Nanobody variants against the copper chaperone PCu(A)C

A loop glycine, with no side chain to shield its backbone, stands out in this site on the copper chaperone PCu(A)C from Alphaproteobacteria. Most of the remaining site lies on strands, where nonpolar residues mix with basic and polar ones. All structures and binding outcomes here are computed, and none has been tested by experiment.

Target sequence: MMRWMMTLLAGLLTAVAADAHEAAGQHGGRTTDVGAYHVELVAKGETVDLFVTNAKQEPVSAGGFKGAAILVLGGKATRIPLAPAEGNRLSGTAPMALGERPKGAVQLTGPDGATANGKLH

Starting nanobody: QWQLVESGGGLVQAGGSLRLSCTASGFTSGILLRGWYRQTAGNEREWVAFIFTGGLTLYADSVKGRFTISRDNAKNTVYLQMNSLKPEDTAVYYCATLGNGADGMTSWGQGTPVTVSS

Computed backbone of the complex, before any changes:
């Protein structure tokens, strides 16, 4: 009766629960560290979202933040401003759909005015 | 308004090294990043590397591990150290800047030619 070895299941081929927390962003995006924050950039068509969590991966309210995505699009540096939206999300609009994971960085300014950058992988 | 002057281009054998410099003059406040592009005849300019004012660097895949972008803020100068050069790196190299709040690159240098012989 393998059913309980249920804990078992955790170890099977499901990539281990721990890896699920670290390998994939919670919204299917690209993750990086920006100063004291953990962020995830998600593009859906022309909409660019940035989700902010603390070092323990707990959501942080986006209020008081300012952000930008700086992406290489068509060989050009393109700055996409990201403004606070609901919850831990900052949002902005790209001039084109972001289908190819362009190289770039995220800039984040916290409520205390401190600004940091993180490389998108 | 600032002006960009590139230098350091020349002729070099494959496997060799060159160091390009880009010096900005005039008011330089408001620059988000500086970078290098390169262009061969009949083609569009190709991105090579960026350095942000805060020091973060980005590289095109074709040069990563061989090229290093760096800066000397006291001299308002950005460098491109090019190692392990290949004939495919032959191009005119341009320095460029992106200003804060700008949608795209706002200033370009006149270019410095680099030739890599096989």
């Amino acid at each position: 009766m393998m059913r309980w070895m249920m804990t078992l299941l955790a170890g099977l081929l499901t990539a281990v629960a721990a890896d699920a927390h670290e390998a994939a962003g919670q919204h299917g995006g690209r993750t990086t560290d920006v100063g004291a924050y953990h962020v995830e950039l998600v593009a859906k068509g022309e909409t660019v979202d940035l989700f902010v969590t603390n070092a323990k991966q707990e959501p942080v309210s986006a209020g008081g933040f300012k952000g930008a995505a700086i992406l290489v699009l068509g060989g050009k540096a393109t700055r996409i401003p990201l403004a606070p939206a609901e919850g831990n999300r900052l949002s902005g609009t790209a001039p084109m759909a972001l289908g190819e994971r362009p190289k770039g960085a995220v800039q984040l300014t916290g409520p205390d005015g401190a600004t940091a950058n993180g490389k998108l992988h | 308004q600032w002006q960009l002057v590139e230098s350091g281009g020349g002729l070099v054998q494959a496997g060799g090294s060159l160091r390009l410099s880009c010096t900005a003059s005039g008011f330089t406040s408001g620059i988000l990043l500086r970078g290098w592009y390169r262009q061969t005849a009949g083609n569009e300019r190709e991105w090579v590397a960026f350095i942000f004012t805060g020091g973060l660097t980005l590289y095109a895949d074709s040069v990563k591990g061989r090229f290093t972008i760096s800066r000397d803020n006291a001299k308002n100068t950005v460098y491109l150290q090019m190692n392990s050069l290949k004939p495919e790196d032959t191009a005119v190299y341009y320095c460029a800047t992106l200003g804060n709040g700008a949608d795209g690159m706002t200033s370009w240098g006149q270019g410095t030619p680099v030739t890599v012989s096989s």

Numbering is sequential along each chain and follows no antibody scheme. At the start, the binder's framework residues Y37 and W47 meet that glycine, target G75, and its F50 rests on target V72 and A77. Binder L32 and F52 share target I70, binder L56 and L58 lie against target K119, and binder D61 forms a salt bridge with target K103. Each variant is made from the incumbent, the best design so far, and compared with it.

L58N, in CDR2, reads as a predicted loss for binding. The leucine lies against target G104 and K119, whereas the asparagine variant cannot be placed with confidence. A polar amide is probably a poor partner for a glycine and the hydrocarbon stem of a lysine.

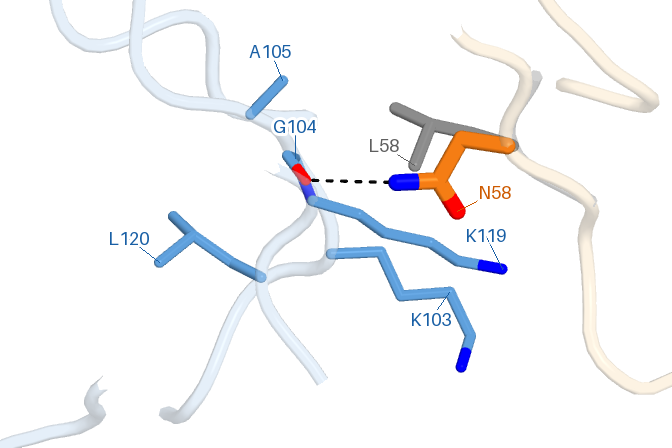
L58N near target G104 and K119, with the old side chain gray, the new one orange and target residues blue. These views use one predicted model apiece and draw its polar contacts as dashes; the text follows the consensus of the predictions, so the two can differ.

Under L98D, in CDR3, the modelled affinity hardly moves. Packing on target A77 gives way to a salt bridge with target R79. The pose shifts, and among other changes binder Y37 loses its hydrogen bond to target G75 while binder F50 trades target V72 for I70. Gains and losses seem to cancel, and the leucine stays.

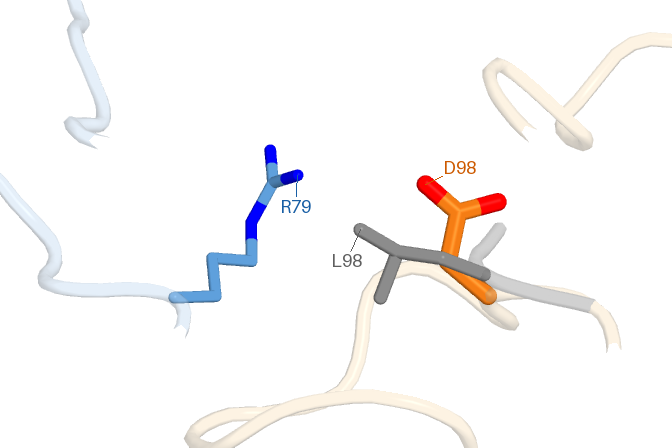
L98D beside target R79, with the old binder laid onto the new pose.

With L58T, the binder is predicted to grip the target far worse. No reliable pose emerges to show what replaces leucine's contacts with target G104 and K119. Threonine, shorter and more polar, may be unable to cover that surface.

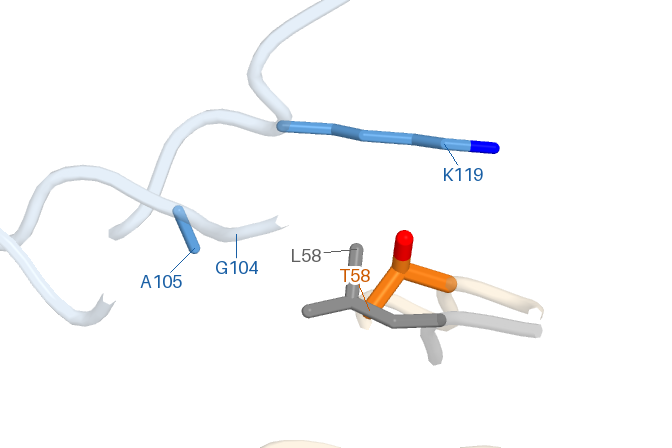
L58T with target G104, A105 and K119.

The computed binding outcome for L33W, in CDR1, is a loss against the incumbent. The leucine only grazes target I70 and A77, and the tryptophan variant's placement is uncertain. Light contact need not mean spare room, and the indole may be too large.

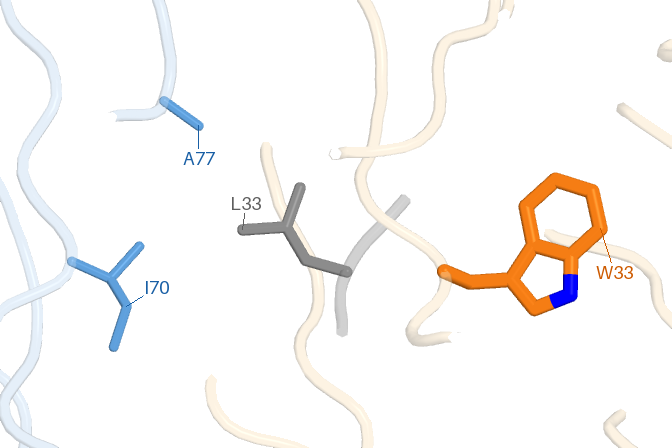
L33W near target I70 and A77, with the variant laid onto the earlier design's pose.

As I read the prediction, T53S in CDR2 is a non-event for binding. Threonine has no lasting contact, and serine merely brushes target N117. Binder Y37 moves its hydrogen bond from the backbone of target G75 to that of A77, apparently an even exchange. The starting design remains the incumbent.

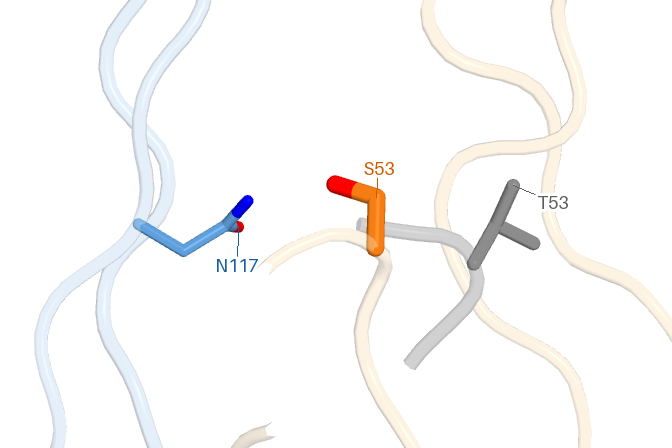
T53S beside target N117.

Under L98M, the predicted affinity moves upward. Methionine rests on target A77, as leucine does. Binder W47 gains a backbone-to-backbone hydrogen bond with target G75, binder Y37 switches its bond to the backbone of target A77, and binder F50 leaves target V72. The flexible, unbranched side chain may let the framework settle against the target's backbone. This variant becomes the incumbent.

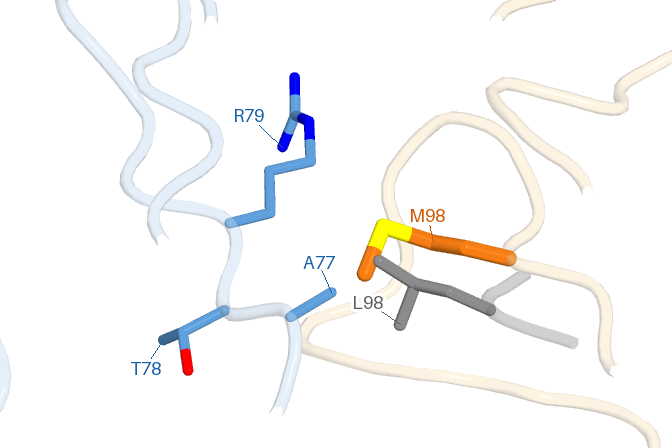
L98M with target A77, T78 and R79.

With L58R, the modelled grip is far worse. Leucine's packing on target G104 and K119 gives way to an arrangement too uncertain to interpret. Arginine would put a positive charge near target K103 and K119, and like asparagine and threonine it takes away a compact nonpolar side chain.

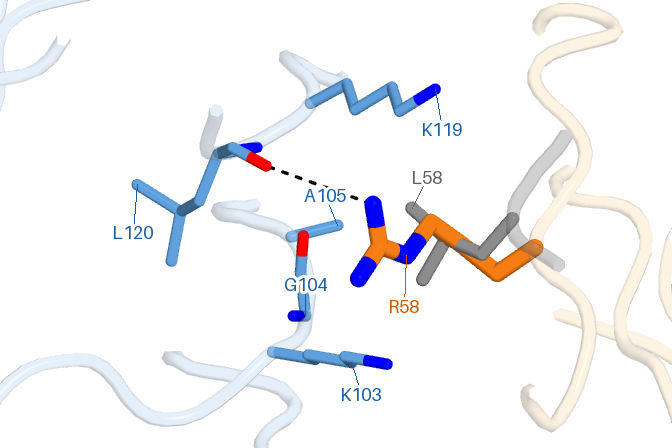
L58R among target K103, G104, A105, K119 and L120.

Against the incumbent, the predicted binding outcome for F52Q, in CDR2, is a large loss. The phenyl ring spans target I70, A105 and N117, while glutamine keeps only N117. A polar side chain likely makes a poor cover for the nonpolar patch formed by the other two.

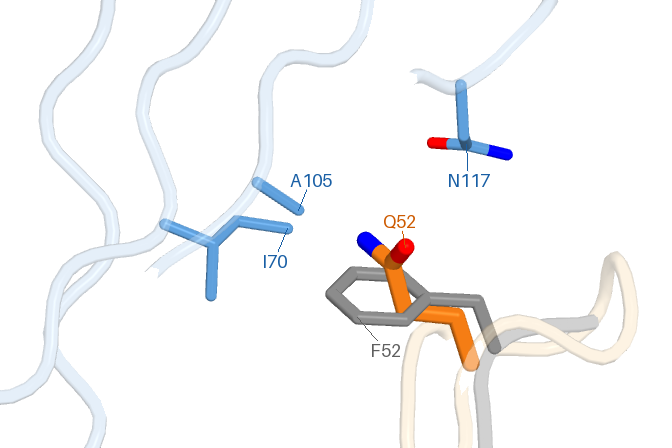
F52Q with target I70, A105 and N117.

M98I comes out as a large loss for computed binding. Methionine sits against target A77, but isoleucine scarcely reaches it. Since leucine also makes this contact, shape seems to matter, and isoleucine's branch next to the backbone may fit poorly.

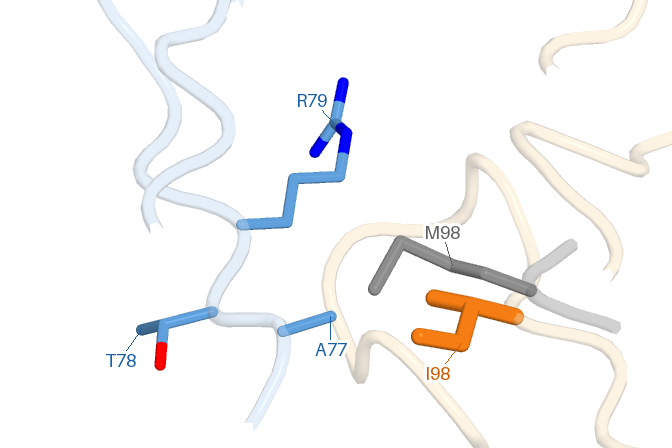
M98I beside target A77, T78 and R79.

Under G101D, in CDR3, the expected affinity stays about level. A glancing contact with target R79 becomes a salt bridge. The cost of stripping water from the charges, or of losing glycine's backbone freedom, may offset the pairing. The mutation is not carried forward.

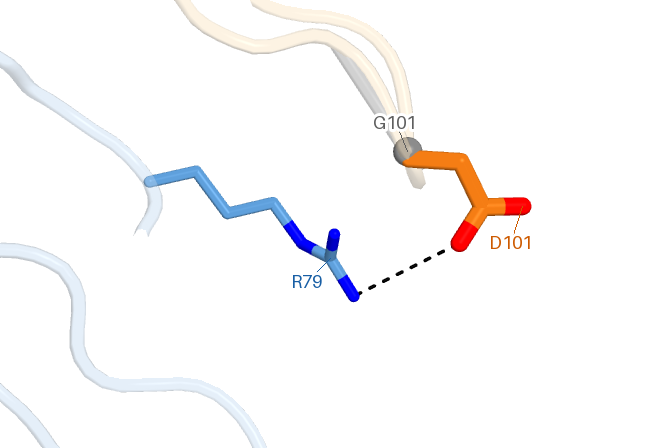
G101D beside target R79.

With M98R, the binder is expected to hold the target far less well. Methionine packs against target A77, while the arginine variant finds no trustworthy pose. Repulsion from target R79 is a plausible cause, and would fit the tolerance of aspartate at this position.

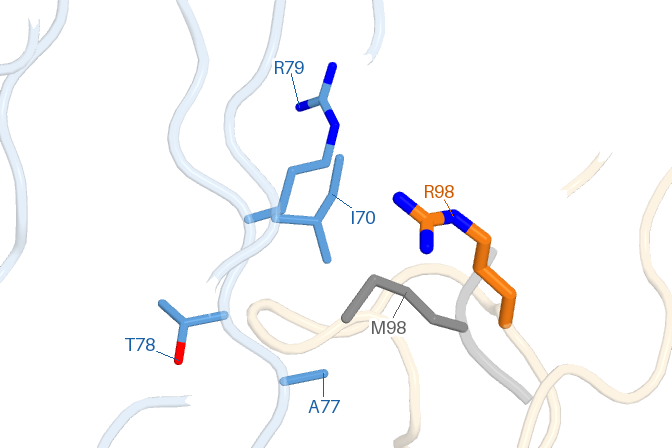
M98R near target I70, A77, T78 and R79, with the variant laid onto the earlier design's pose.

For N100D, in CDR3, the predicted binding outcome is a gain over the incumbent. Asparagine just skims target Q107, whereas the aspartate residue makes a backbone hydrogen bond to target R79, and binder L32 now packs against that arginine too. No salt bridge appears, but the negative charge may help settle the loop beside it. The new incumbent carries L98M and N100D.

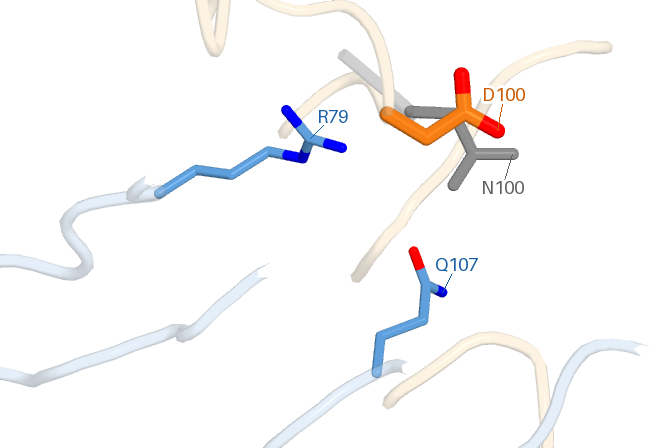
N100D with target R79 and Q107.

F52L looks like a non-event for predicted binding. Contact at this position moves from target I70 and A105 to N117, while binder F50 picks up target I70 and binder L58 reaches target K103. That compensation, along with leucine's nonpolar character, may explain why it fares differently from glutamine. The incumbent keeps its phenylalanine.

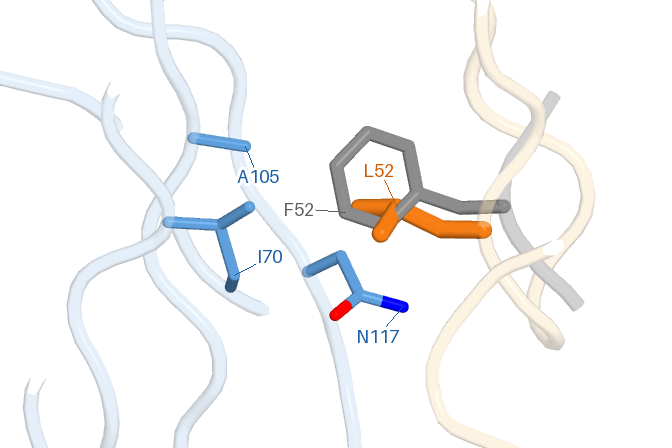
F52L with target I70, A105 and N117.

Under D103T, in the binder's CDR3, the computed affinity moves downward. Aspartate has no stable contact, and threonine adds a backbone-to-backbone hydrogen bond with target R79. However, binder L32 comes off target R79 and binder Y37 comes off target K76. The lost packing appears to outweigh the new bond.

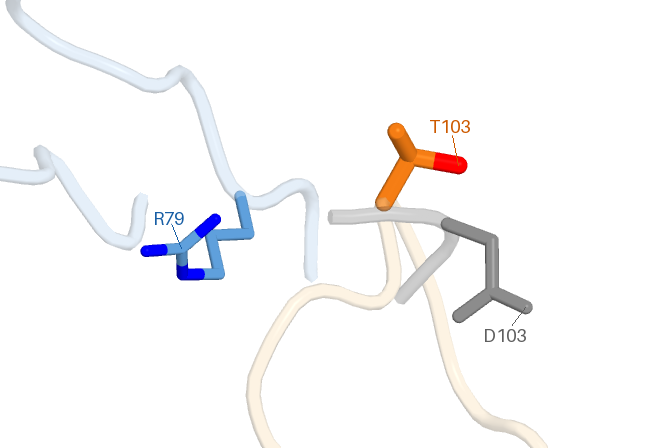
D103T near target R79, with the old binder laid onto the new pose.

With A102S, also in CDR3, the predicted grip weakens. Alanine lightly touches target R79 and P81, and serine grazes only R79. Binder D103 gains a backbone bond to that arginine, but binder L32 and Y37 lose their packing on target R79 and K76, and binder W47 loses its bond to target G75. A small loop change seems to spread across the interface.

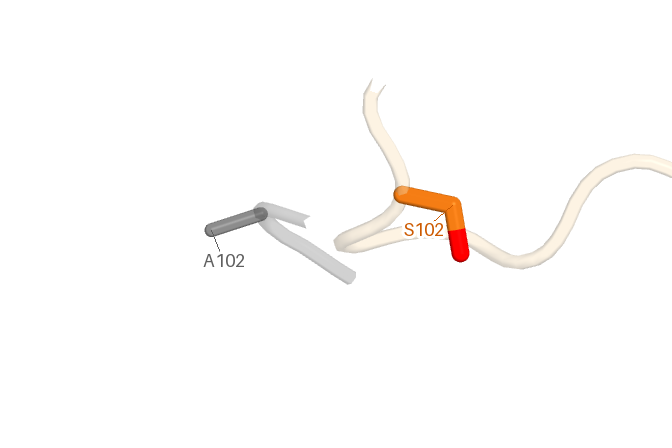
A102S, with the old binder laid onto the new pose and no target residue close enough to draw.

Relative to the incumbent, the modelled binding outcome for D100P is a loss. The backbone hydrogen bond to target R79 disappears and proline makes no steady contact, although binder D103 gains a backbone bond to the same arginine. Proline is rigid and lacks both the charge and a backbone NH, any of which could matter.

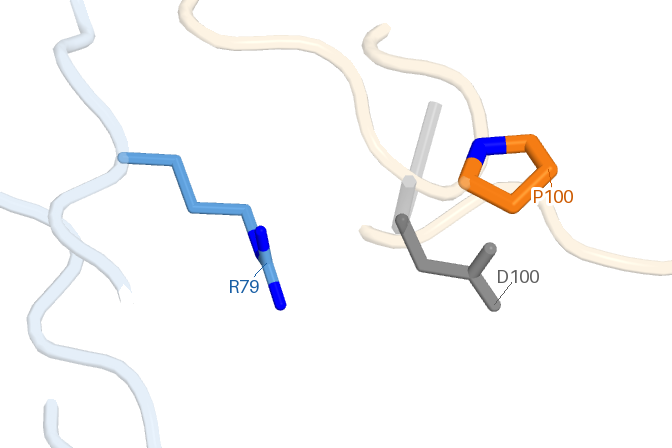
D100P beside target R79.

I read D100R as a large predicted loss for binding. The new arginine gives up the bond to target R79 and only brushes target Q107. Binder D103 again bonds to the backbone of target R79, but binder L32 leaves that residue and binder W47 loses its bond to target G75. With aspartate ahead of both neutral residues and arginine far behind it, charge probably matters here.

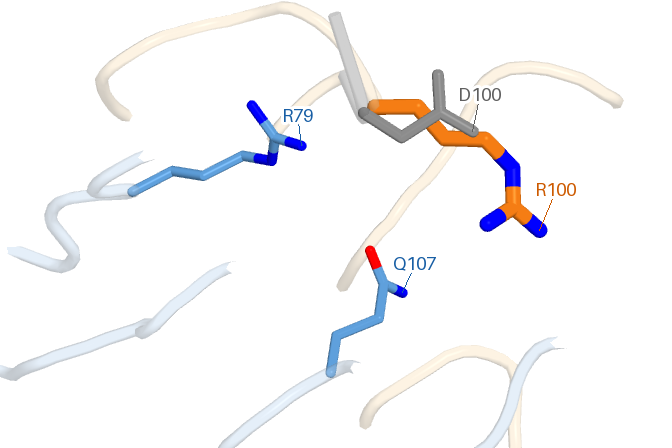
D100R with target R79 and Q107.

Under L33Y, the predicted affinity falls sharply. Tyrosine touches target I70 and A77 as faintly as leucine does, and binder M98 loses its packing on target A77. As with tryptophan, bulk may be the trouble, with the ring disturbing a neighbour while adding nothing itself.

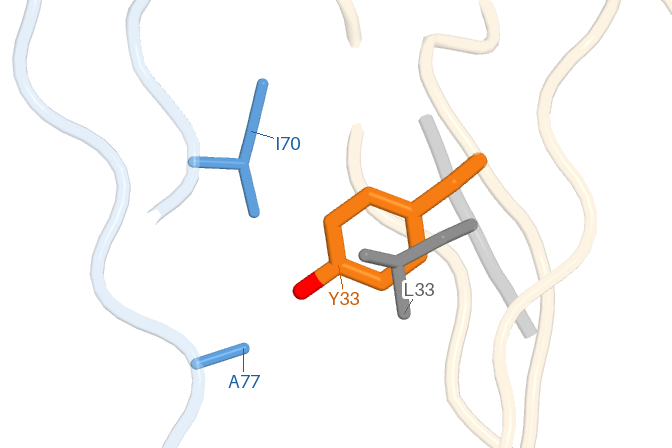
L33Y near target I70 and A77.

With L32S, in CDR1, the binder is computed to grip the target worse. Packing on target I70 and R79 is exchanged for a hydrogen bond to R79. Other contacts rearrange: binder F50 regains target V72, for example, while binder Y37 leaves target K76 and binder W47 loses its bond to target G75. Serine is probably too small and polar to replace leucine's coverage.

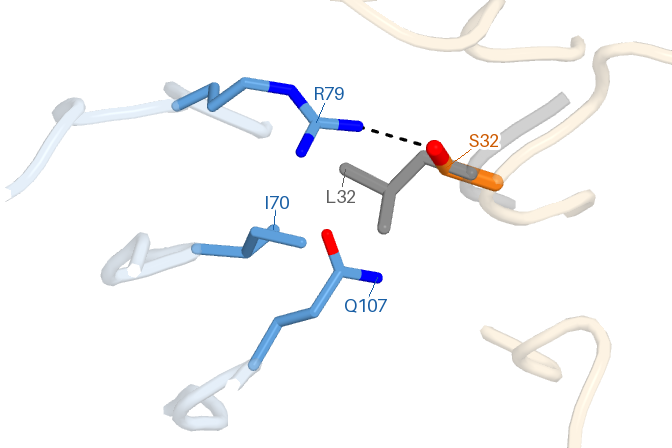
L32S with target I70, R79 and Q107.

The best design overall carries L98M and N100D. It is predicted to bind far better than the starting nanobody, with moderate confidence in the modelled interface.

Final sequence: QWQLVESGGGLVQAGGSLRLSCTASGFTSGILLRGWYRQTAGNEREWVAFIFTGGLTLYADSVKGRFTISRDNAKNTVYLQMNSLKPEDTAVYYCATMGDGADGMTSWGQGTPVTVSS

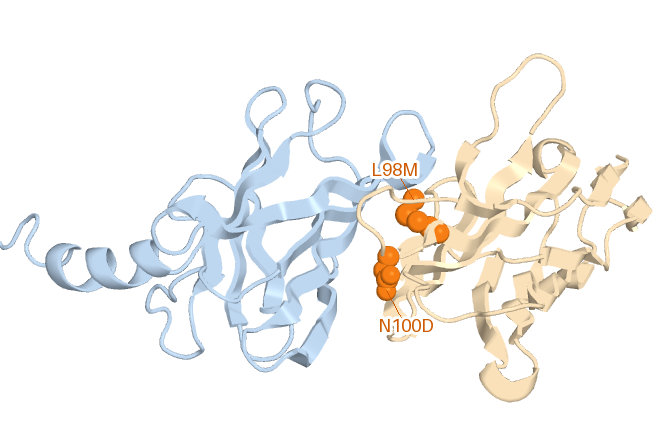
The whole final complex, with the target pale blue, the binder pale orange and the side chains of binder M98 and D100 as orange spheres.

The predictions favor a binder that covers this target's nonpolar patches and hydrogen bonds along the stretch from target G75 to R79. In the framework, Y37 and W47 bond to the backbone of target A77 and G75, F50 packs against target A77, and D61 pairs with target K103, though no variant tests these positions. In the binder's loops, the preference is for leucine at 58 against target G104 and K119, phenylalanine or leucine at 52, leucine at 32 across target I70 and R79, flexible methionine at 98 on target A77, and aspartate at 100 beside target R79.

They disfavor arginine at binder positions 58, 98 and 100, near the target's own positive charges, and polar replacements at 32, 52 and 58. Large aromatics at 33, isoleucine at 98, proline at 100, serine at 102 and threonine at 103 also lower predicted binding. An added salt bridge or hydrogen bond is no guarantee of a predicted gain, especially when existing packing is lost along the way.